Substitutions in a minibinder against a carboxymuconolactone decarboxylase-like protein

The starting design is a 68-residue minibinder that rests two helices against a bacterial carboxymuconolactone decarboxylase-like domain-containing protein. None of these binders has been made or assayed; structures and binding effects alike are predictions.

Target sequence: MKALYKESDIPEKYAELIALAVSAALKCQYCIPAHKQFALDAGATEEEIKIAVNIAAHVASGSTLFYGNEFDLELFKEGLEK

Starting binder: NSFYSSSSSPFVQRESLRMIRAIANSIRILRERGGSPARVRKQKDGLRQFVAILAPGDPKAEEVLREL

Along the binder's first helix, Phe11 and Val12 meet target Ile55 and His58. Binder Met19, Ala22, Ile23, Ser26, Ile29 and Leu30 cover a hydrophobic patch formed by target Phe71, Leu75, Phe76 and Leu80. Binder Asn25 hydrogen-bonds to the backbone of target Gly79, and binder Arg33 pairs with target Glu78.

On the second helix, binder Gln49, Phe50, Ile53 and Leu54 gather around target Leu65, with Gln49 also hydrogen-bonding to target Asn69. Binder Gln43 lies against target Phe71, and binder Lys42 forms a salt bridge with target Glu70.

Variant 1. As I read the prediction, V12S is a non-event for binding. Serine on the first helix sits against target His58 just as valine does, which suggests that this contact does not require a hydrophobic side chain. The starting design remains the current lead.

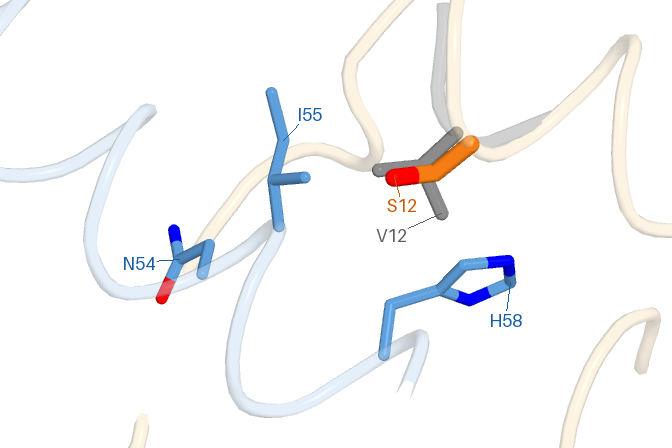
V12S near target Asn54, Ile55 and His58, with the old side chain in gray, the new one in orange and target residues in blue. Here and below, any dashes link polar atoms that lie close in one sampled model; the text counts only contacts that most of the models share.

Variant 2. If the binder takes on A22V/L54A, its engagement with the target is predicted to be preserved. Binder Val22 keeps alanine's contacts with target Phe76 and Leu80 and adds Gly79, while binder Ser26 gains a hydrogen bond to the backbone of target Leu75. The shortened Ala54 loses target Leu65. These effects may cancel, or each may be small. Neither substitution is kept.

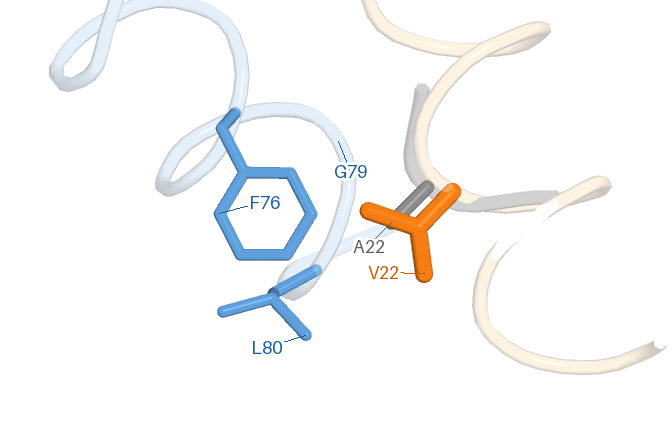
A22V beside target Phe76, Gly79 and Leu80.

Variant 3. Predicted binding verdict, V12E/Q49N in the binder: improved. Binder Glu12 reaches target Asn54 as well as His58, plausibly a good polar match for both. Binder Asn49, one carbon shorter than glutamine, gives up the hydrogen bond and only grazes target Leu65 and Asn69. The contacts point toward Glu12, but the pair does not separate the two effects. This becomes the current lead.

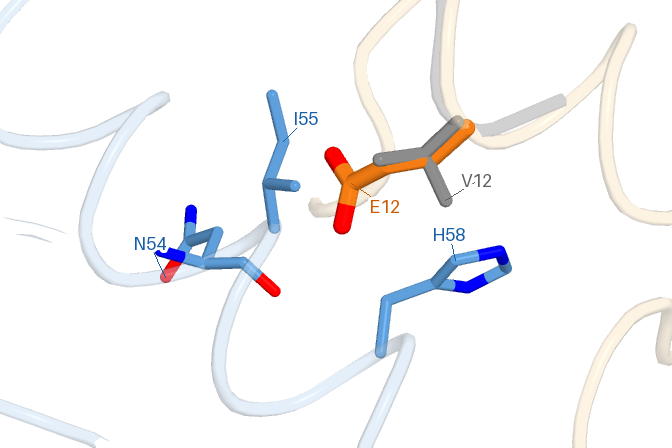
V12E with target Asn54, Ile55 and His58.

Variant 4. The L47M/F50L variant shows essentially unchanged binding in the model. On the second helix, Met47 stays at the fringe of target Phe71, like the leucine it replaces, and position 50 shifts its packing from target Leu65 to Phe66. Both side chains remain hydrophobic, which may explain the tolerance. The current lead stands.

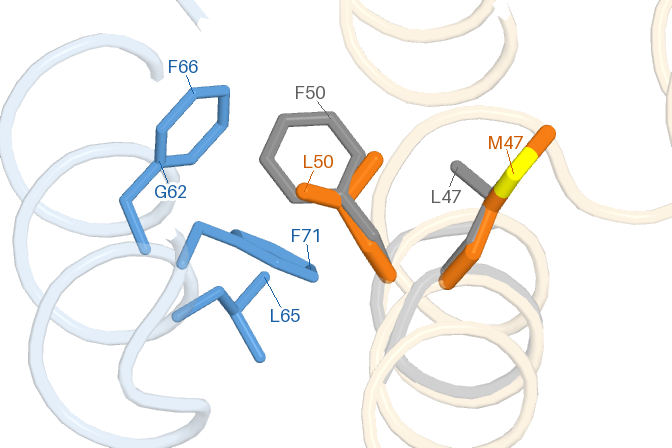
L47M/F50L with target Gly62, Leu65, Phe66 and Phe71.

Variant 5. Carrying F11E/I53F, the binder is expected to attach less firmly. Binder Phe11 covers target Ile55, whereas glutamate finds no stable partner. Binder Phe53 still meets target Leu65, as isoleucine does. Losing the hydrophobic contact at position 11 is the likelier cause, though the extra bulk at 53 could contribute. Both substitutions are dropped.

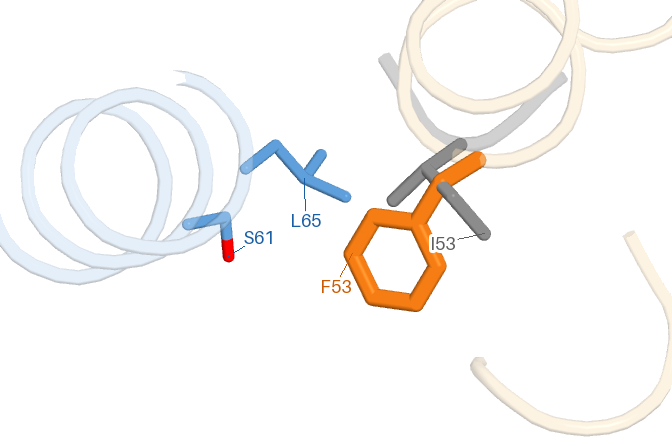
I53F beside target Ser61 and Leu65.

Variant 6. To my eye, the modelled K42P/L47V variant is a loss for binding. Proline removes the salt bridge from binder Lys42 to target Glu70, and the current lead's bridge from binder Arg39 to target Asp72 also disappears. Lacking a backbone amide hydrogen, proline may disturb the second helix. Binder Val47 remains marginal to target Phe71. The pair is set aside.

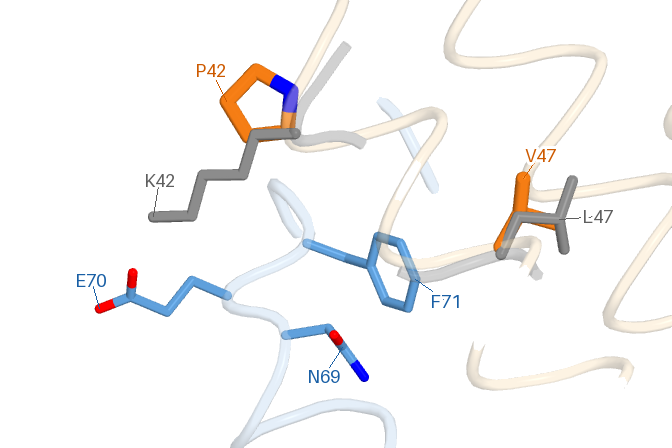
K42P/L47V with target Asn69, Glu70 and Phe71.

Variant 7. If the binder takes on Q43M/L54M, its computed engagement holds level. Binder Met43 loses glutamine's hydrogen bond to the backbone of target Glu70 and most of its contact with Phe71. Binder Met54 extends beyond target Leu65 to His58, Ser61 and Gly62. Wider packing at one site may offset the loss at the other. Neither is carried forward.

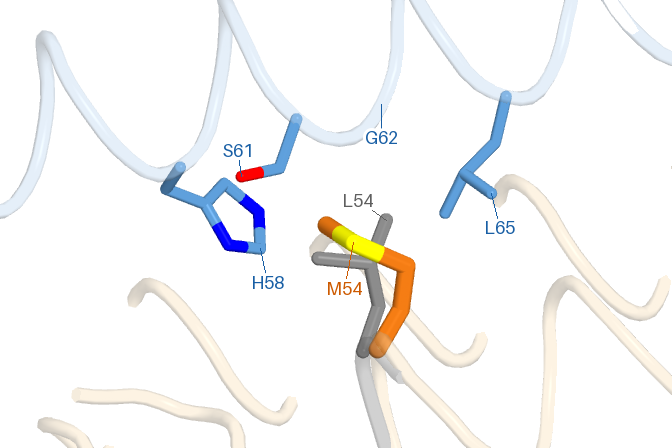
L54M among target His58, Ser61, Gly62 and Leu65.

Variant 8. Predicted binding verdict, F11V/S16W: worsened. Binder Ser16 hardly reaches target His58, while tryptophan hydrogen-bonds to it and lies against both it and Gly62. Binder Leu54 also gains target Ser61. However, binder Val11 lets go of target Ile55, and binder Glu12 loses target Asn54. The new contacts apparently fail to cover these costs, so the current lead stays.

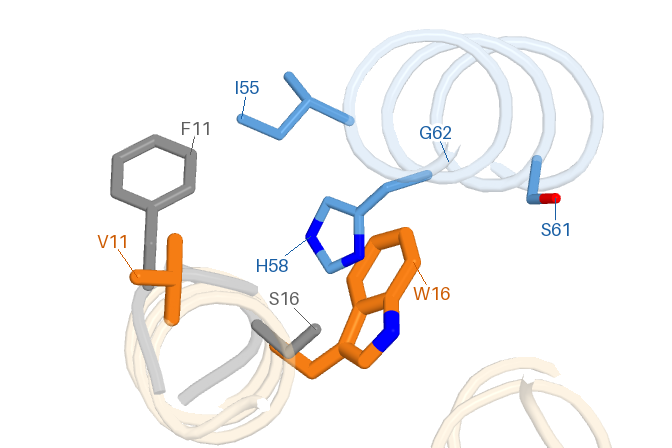
F11V/S16W with target Ile55, His58, Ser61 and Gly62.

Variant 9. The I23Q/S26A variant shows improved binding in the prediction. On the first helix, Gln23 keeps target Phe71 but releases Phe76, and Ala26 takes serine's place against target Leu75. Binder Leu54 picks up target Ser61. Alanine favors helices and spares a hydroxyl from facing leucine, a plausible benefit, although either substitution could be responsible. Both enter the current lead.

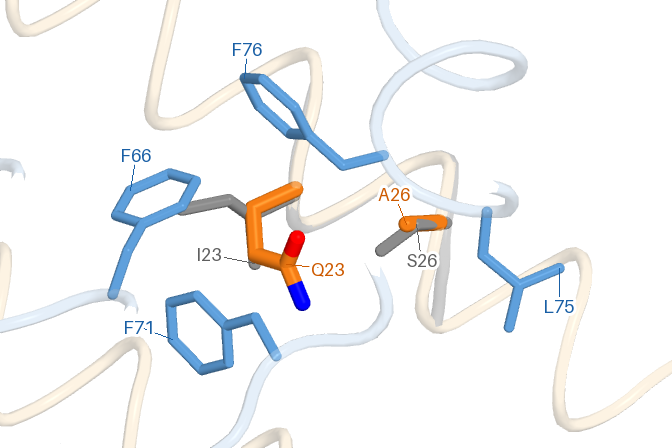
I23Q/S26A with target Phe66, Phe71, Leu75 and Phe76.

Variant 10. Carrying E15L, the binder is predicted to attach about as firmly as before. Leucine on the first helix settles against target His58, which glutamate only brushes, and binder Phe50 gains target Gly62. The added packing brings no evident benefit, and the substitution is not kept.

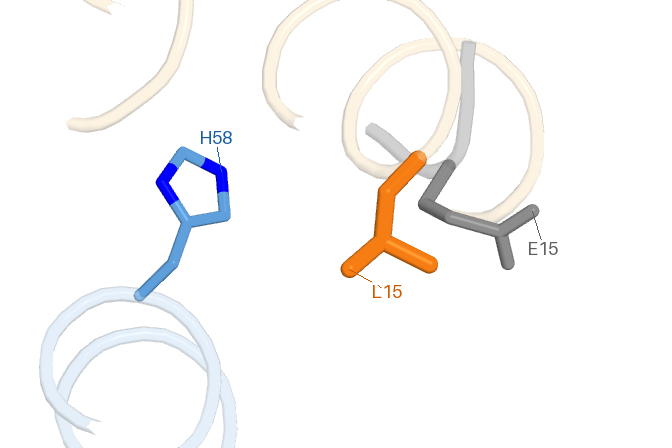
E15L beside target His58.

Variant 11. My reading of the model is that S9R/L54A makes little difference to binding. Binder Ser9, in a loop, skims target Ile51, and arginine there makes no lasting contact. Binder Ala54 gives up target Ser61 and Leu65. This is the second pair to tolerate L54A, suggesting that the leucine contributes little. The current lead is unchanged.

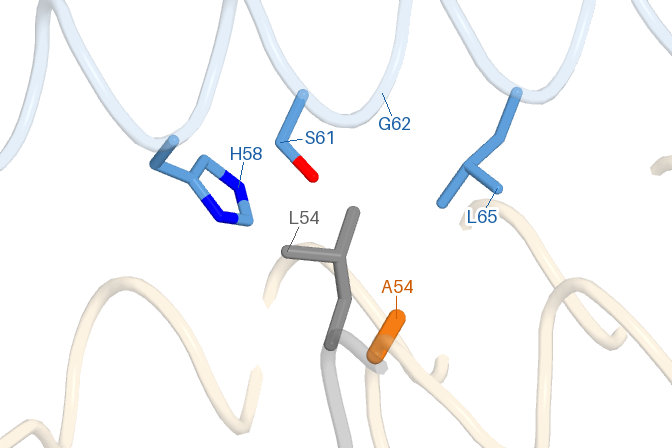
L54A with target His58, Ser61, Gly62 and Leu65.

Variant 12. If the binder takes on A26L/L47E, its engagement is expected to be severely impaired. No reliable bound arrangement emerges, so there are no new contacts to inspect. Leucine may be too large where binder Ala26 meets target Leu75. Binder Leu47 scarcely contacts the target and may instead support the binder's own core, where a charge would be costly. Both are discarded.

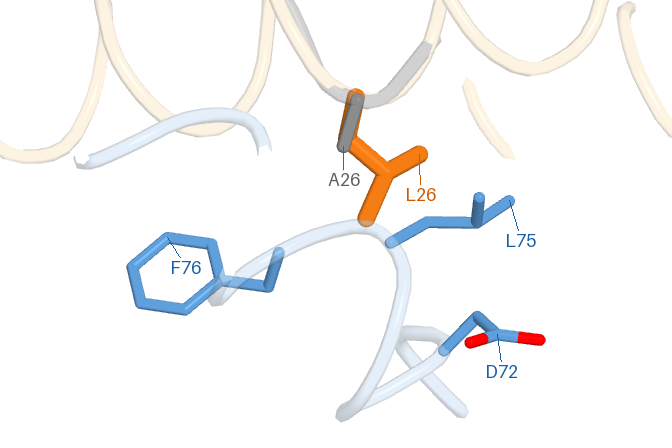
A26L with target Asp72, Leu75 and Phe76.

Variant 13. Computed binding verdict, E12L/Q23I: worsened. Binder Leu12 adds target Ile55 to Asn54 and His58, and the restored binder Ile23 adds target Phe66 and Phe76 to Phe71. Elsewhere, binder Met19 loses target Phe66 and binder Leu54 loses target Ser61. The extra hydrophobic packing may shift the fit at the expense of other contacts. The current lead keeps Glu12 and Gln23.

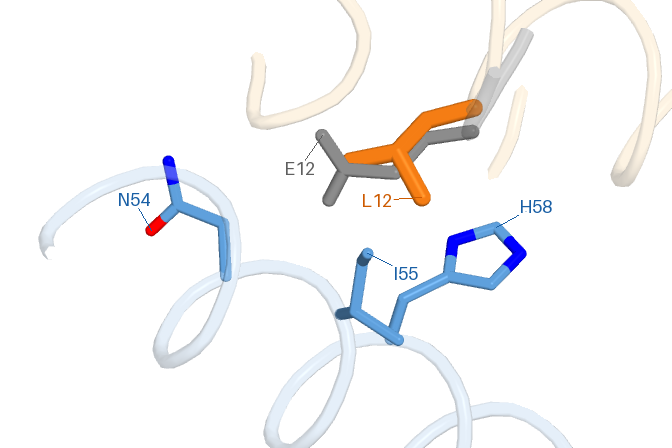
E12L beside target Asn54, Ile55 and His58.

Variant 14. The A22S/L47S variant shows sharply reduced predicted binding. The model cannot place this binder with confidence, so any explanation rests on the old contacts. Binder Ser22 would bring a hydroxyl to target Phe76 and Leu80, while binder Ser47 could weaken the fold. Both severe losses so far make position 47 polar, though never in isolation. Neither substitution is retained.

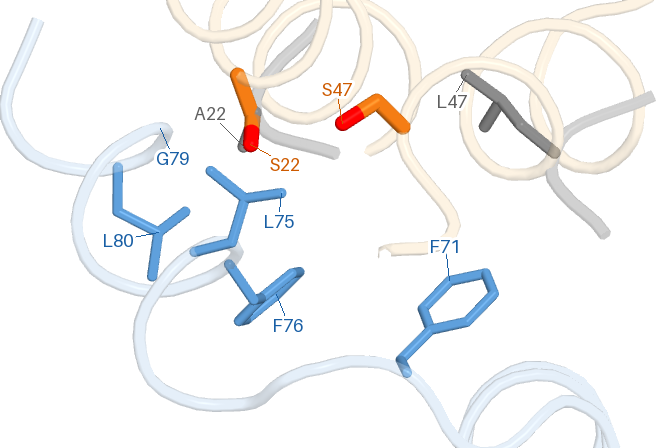
A22S/L47S with target Phe71, Leu75, Phe76, Gly79 and Leu80.

Variant 15. Carrying E15D, the binder is predicted to attach more firmly. Binder Asp15 hydrogen-bonds to target His58, where glutamate makes only glancing contact. The charge is the same, so the shorter side chain probably positions the carboxylate better. Since leucine packing here is neutral, the polar bond appears to be what matters. Asp15 joins the current lead.

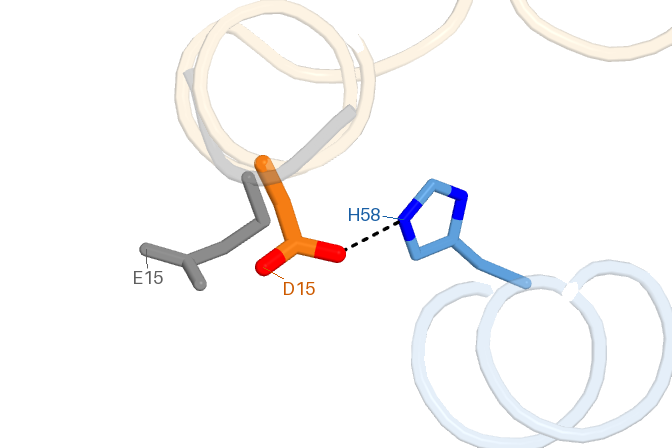
E15D beside target His58.

Variant 16. The way I see the prediction, F11Q/F50L is a loss for binding. Binder Gln11 no longer holds target Ile55, while binder Leu50 retains target Leu65 and Phe66 and adds Phe71. Binder Asn25 gains target Lys82, and binder Leu54 loses target Ser61. Because F50L is tolerated in variant 4, albeit in another background, suspicion falls on position 11. The current lead stands.

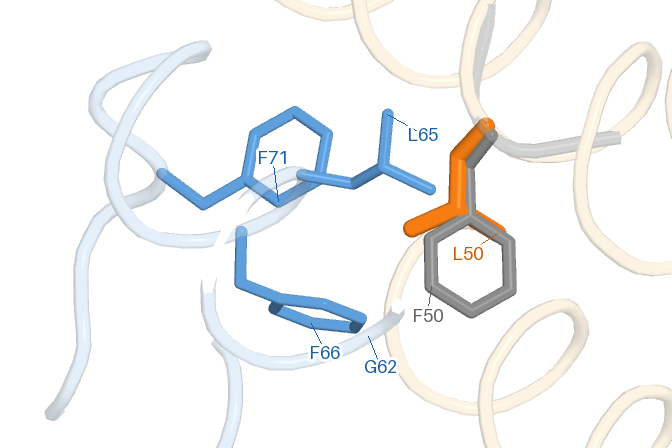
F50L among target Gly62, Leu65, Phe66 and Phe71.

Variant 17. If the binder takes on F3W/F11N, its modelled engagement is impaired. Binder position 3 lies in a loop and has no persistent target contact with either ring. Binder Asn11 loses target Ile55, and a new contact between binder Asn25 and target Lys82 evidently does not compensate. Removing Phe11 again seems the likely cause, and the pair is dropped.

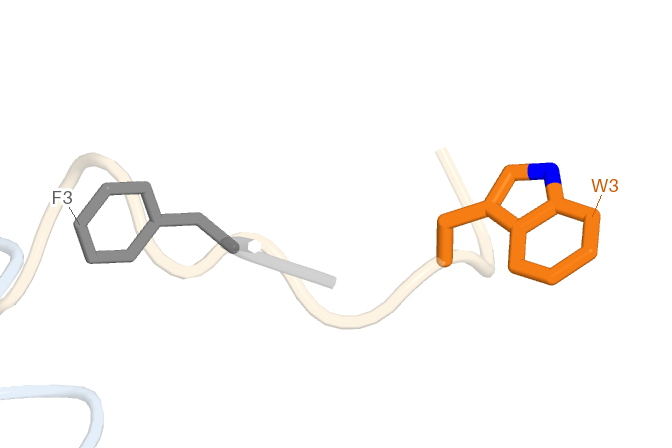
F3W, with the old binder overlaid on the new pose and no target residue near enough to draw.

Variant 18. Predicted binding verdict, L30V/F50I: worsened. The shorter binder Val30 nearly loses target Leu75, while binder Ile50 keeps target Leu65 and Phe66 and adds Phe71. Binder Gln23 gains target Phe66 and Phe76, and binder Asn25 gains target Lys82. However, binder Gln43 loses its bond to the backbone of target Glu70, and binder Leu54 loses target Ser61. Those losses, or two β-branched residues less suited to helices, may account for the result. Neither is kept.

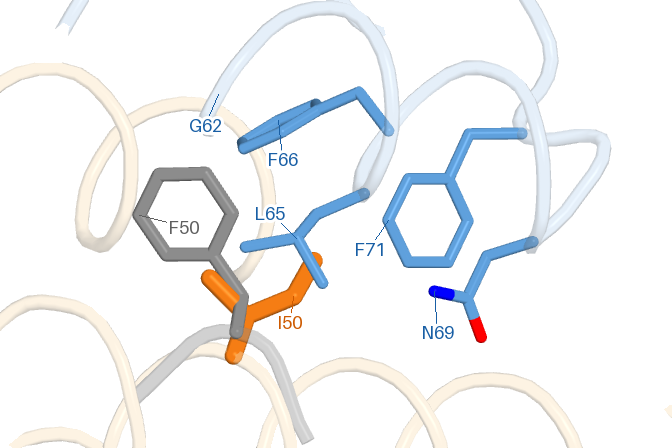
F50I with target Gly62, Leu65, Phe66, Asn69 and Phe71.

The best design overall is variant 15, which carries V12E/E15D/I23Q/S26A/Q49N. Its predicted binding is far better than that of the starting design, and its interface is modelled with confidence. In this complex, binder Asn49 does hydrogen-bond to target Asn69.

Final binder: NSFYSSSSSPFEQRDSLRMIRAQANAIRILRERGGSPARVRKQKDGLRNFVAILAPGDPKAEEVLREL

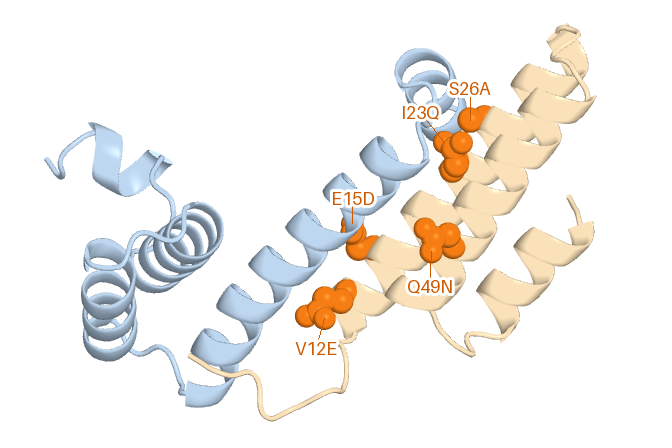
The final complex, with the target in pale blue, the binder in pale orange and side chains that differ from the start as orange spheres.

For this target, the predictions favor hydrophobic coverage with well-placed polar partners. At one end, they favor binder Phe11 on target Ile55: every pair that replaces it with a smaller or polar residue fares worse. Nearby, target His58 and Asn54 suit binder Asp15 and Glu12, with Asp15 the only gain traced to a single substitution.

Over target Phe71, Leu75, Phe76 and Leu80, the favored binder has small nonpolar residues at 22 and 26, glutamine at 23, and larger hydrophobic ones at 19, 29 and 30. Target Leu65 and Phe66 accept phenylalanine at binder position 50, and probably leucine, while position 54 is permissive. Binder Arg33, Arg39 and Lys42 complement target Glu78, Asp72 and Glu70.

On evidence from paired substitutions, the predictions disfavor proline at binder position 42, β-branched residues at 30 and 50, and above all a polar residue at 47 combined with bulk at 26 or a hydroxyl at 22. More contacts alone do not reliably improve predicted binding.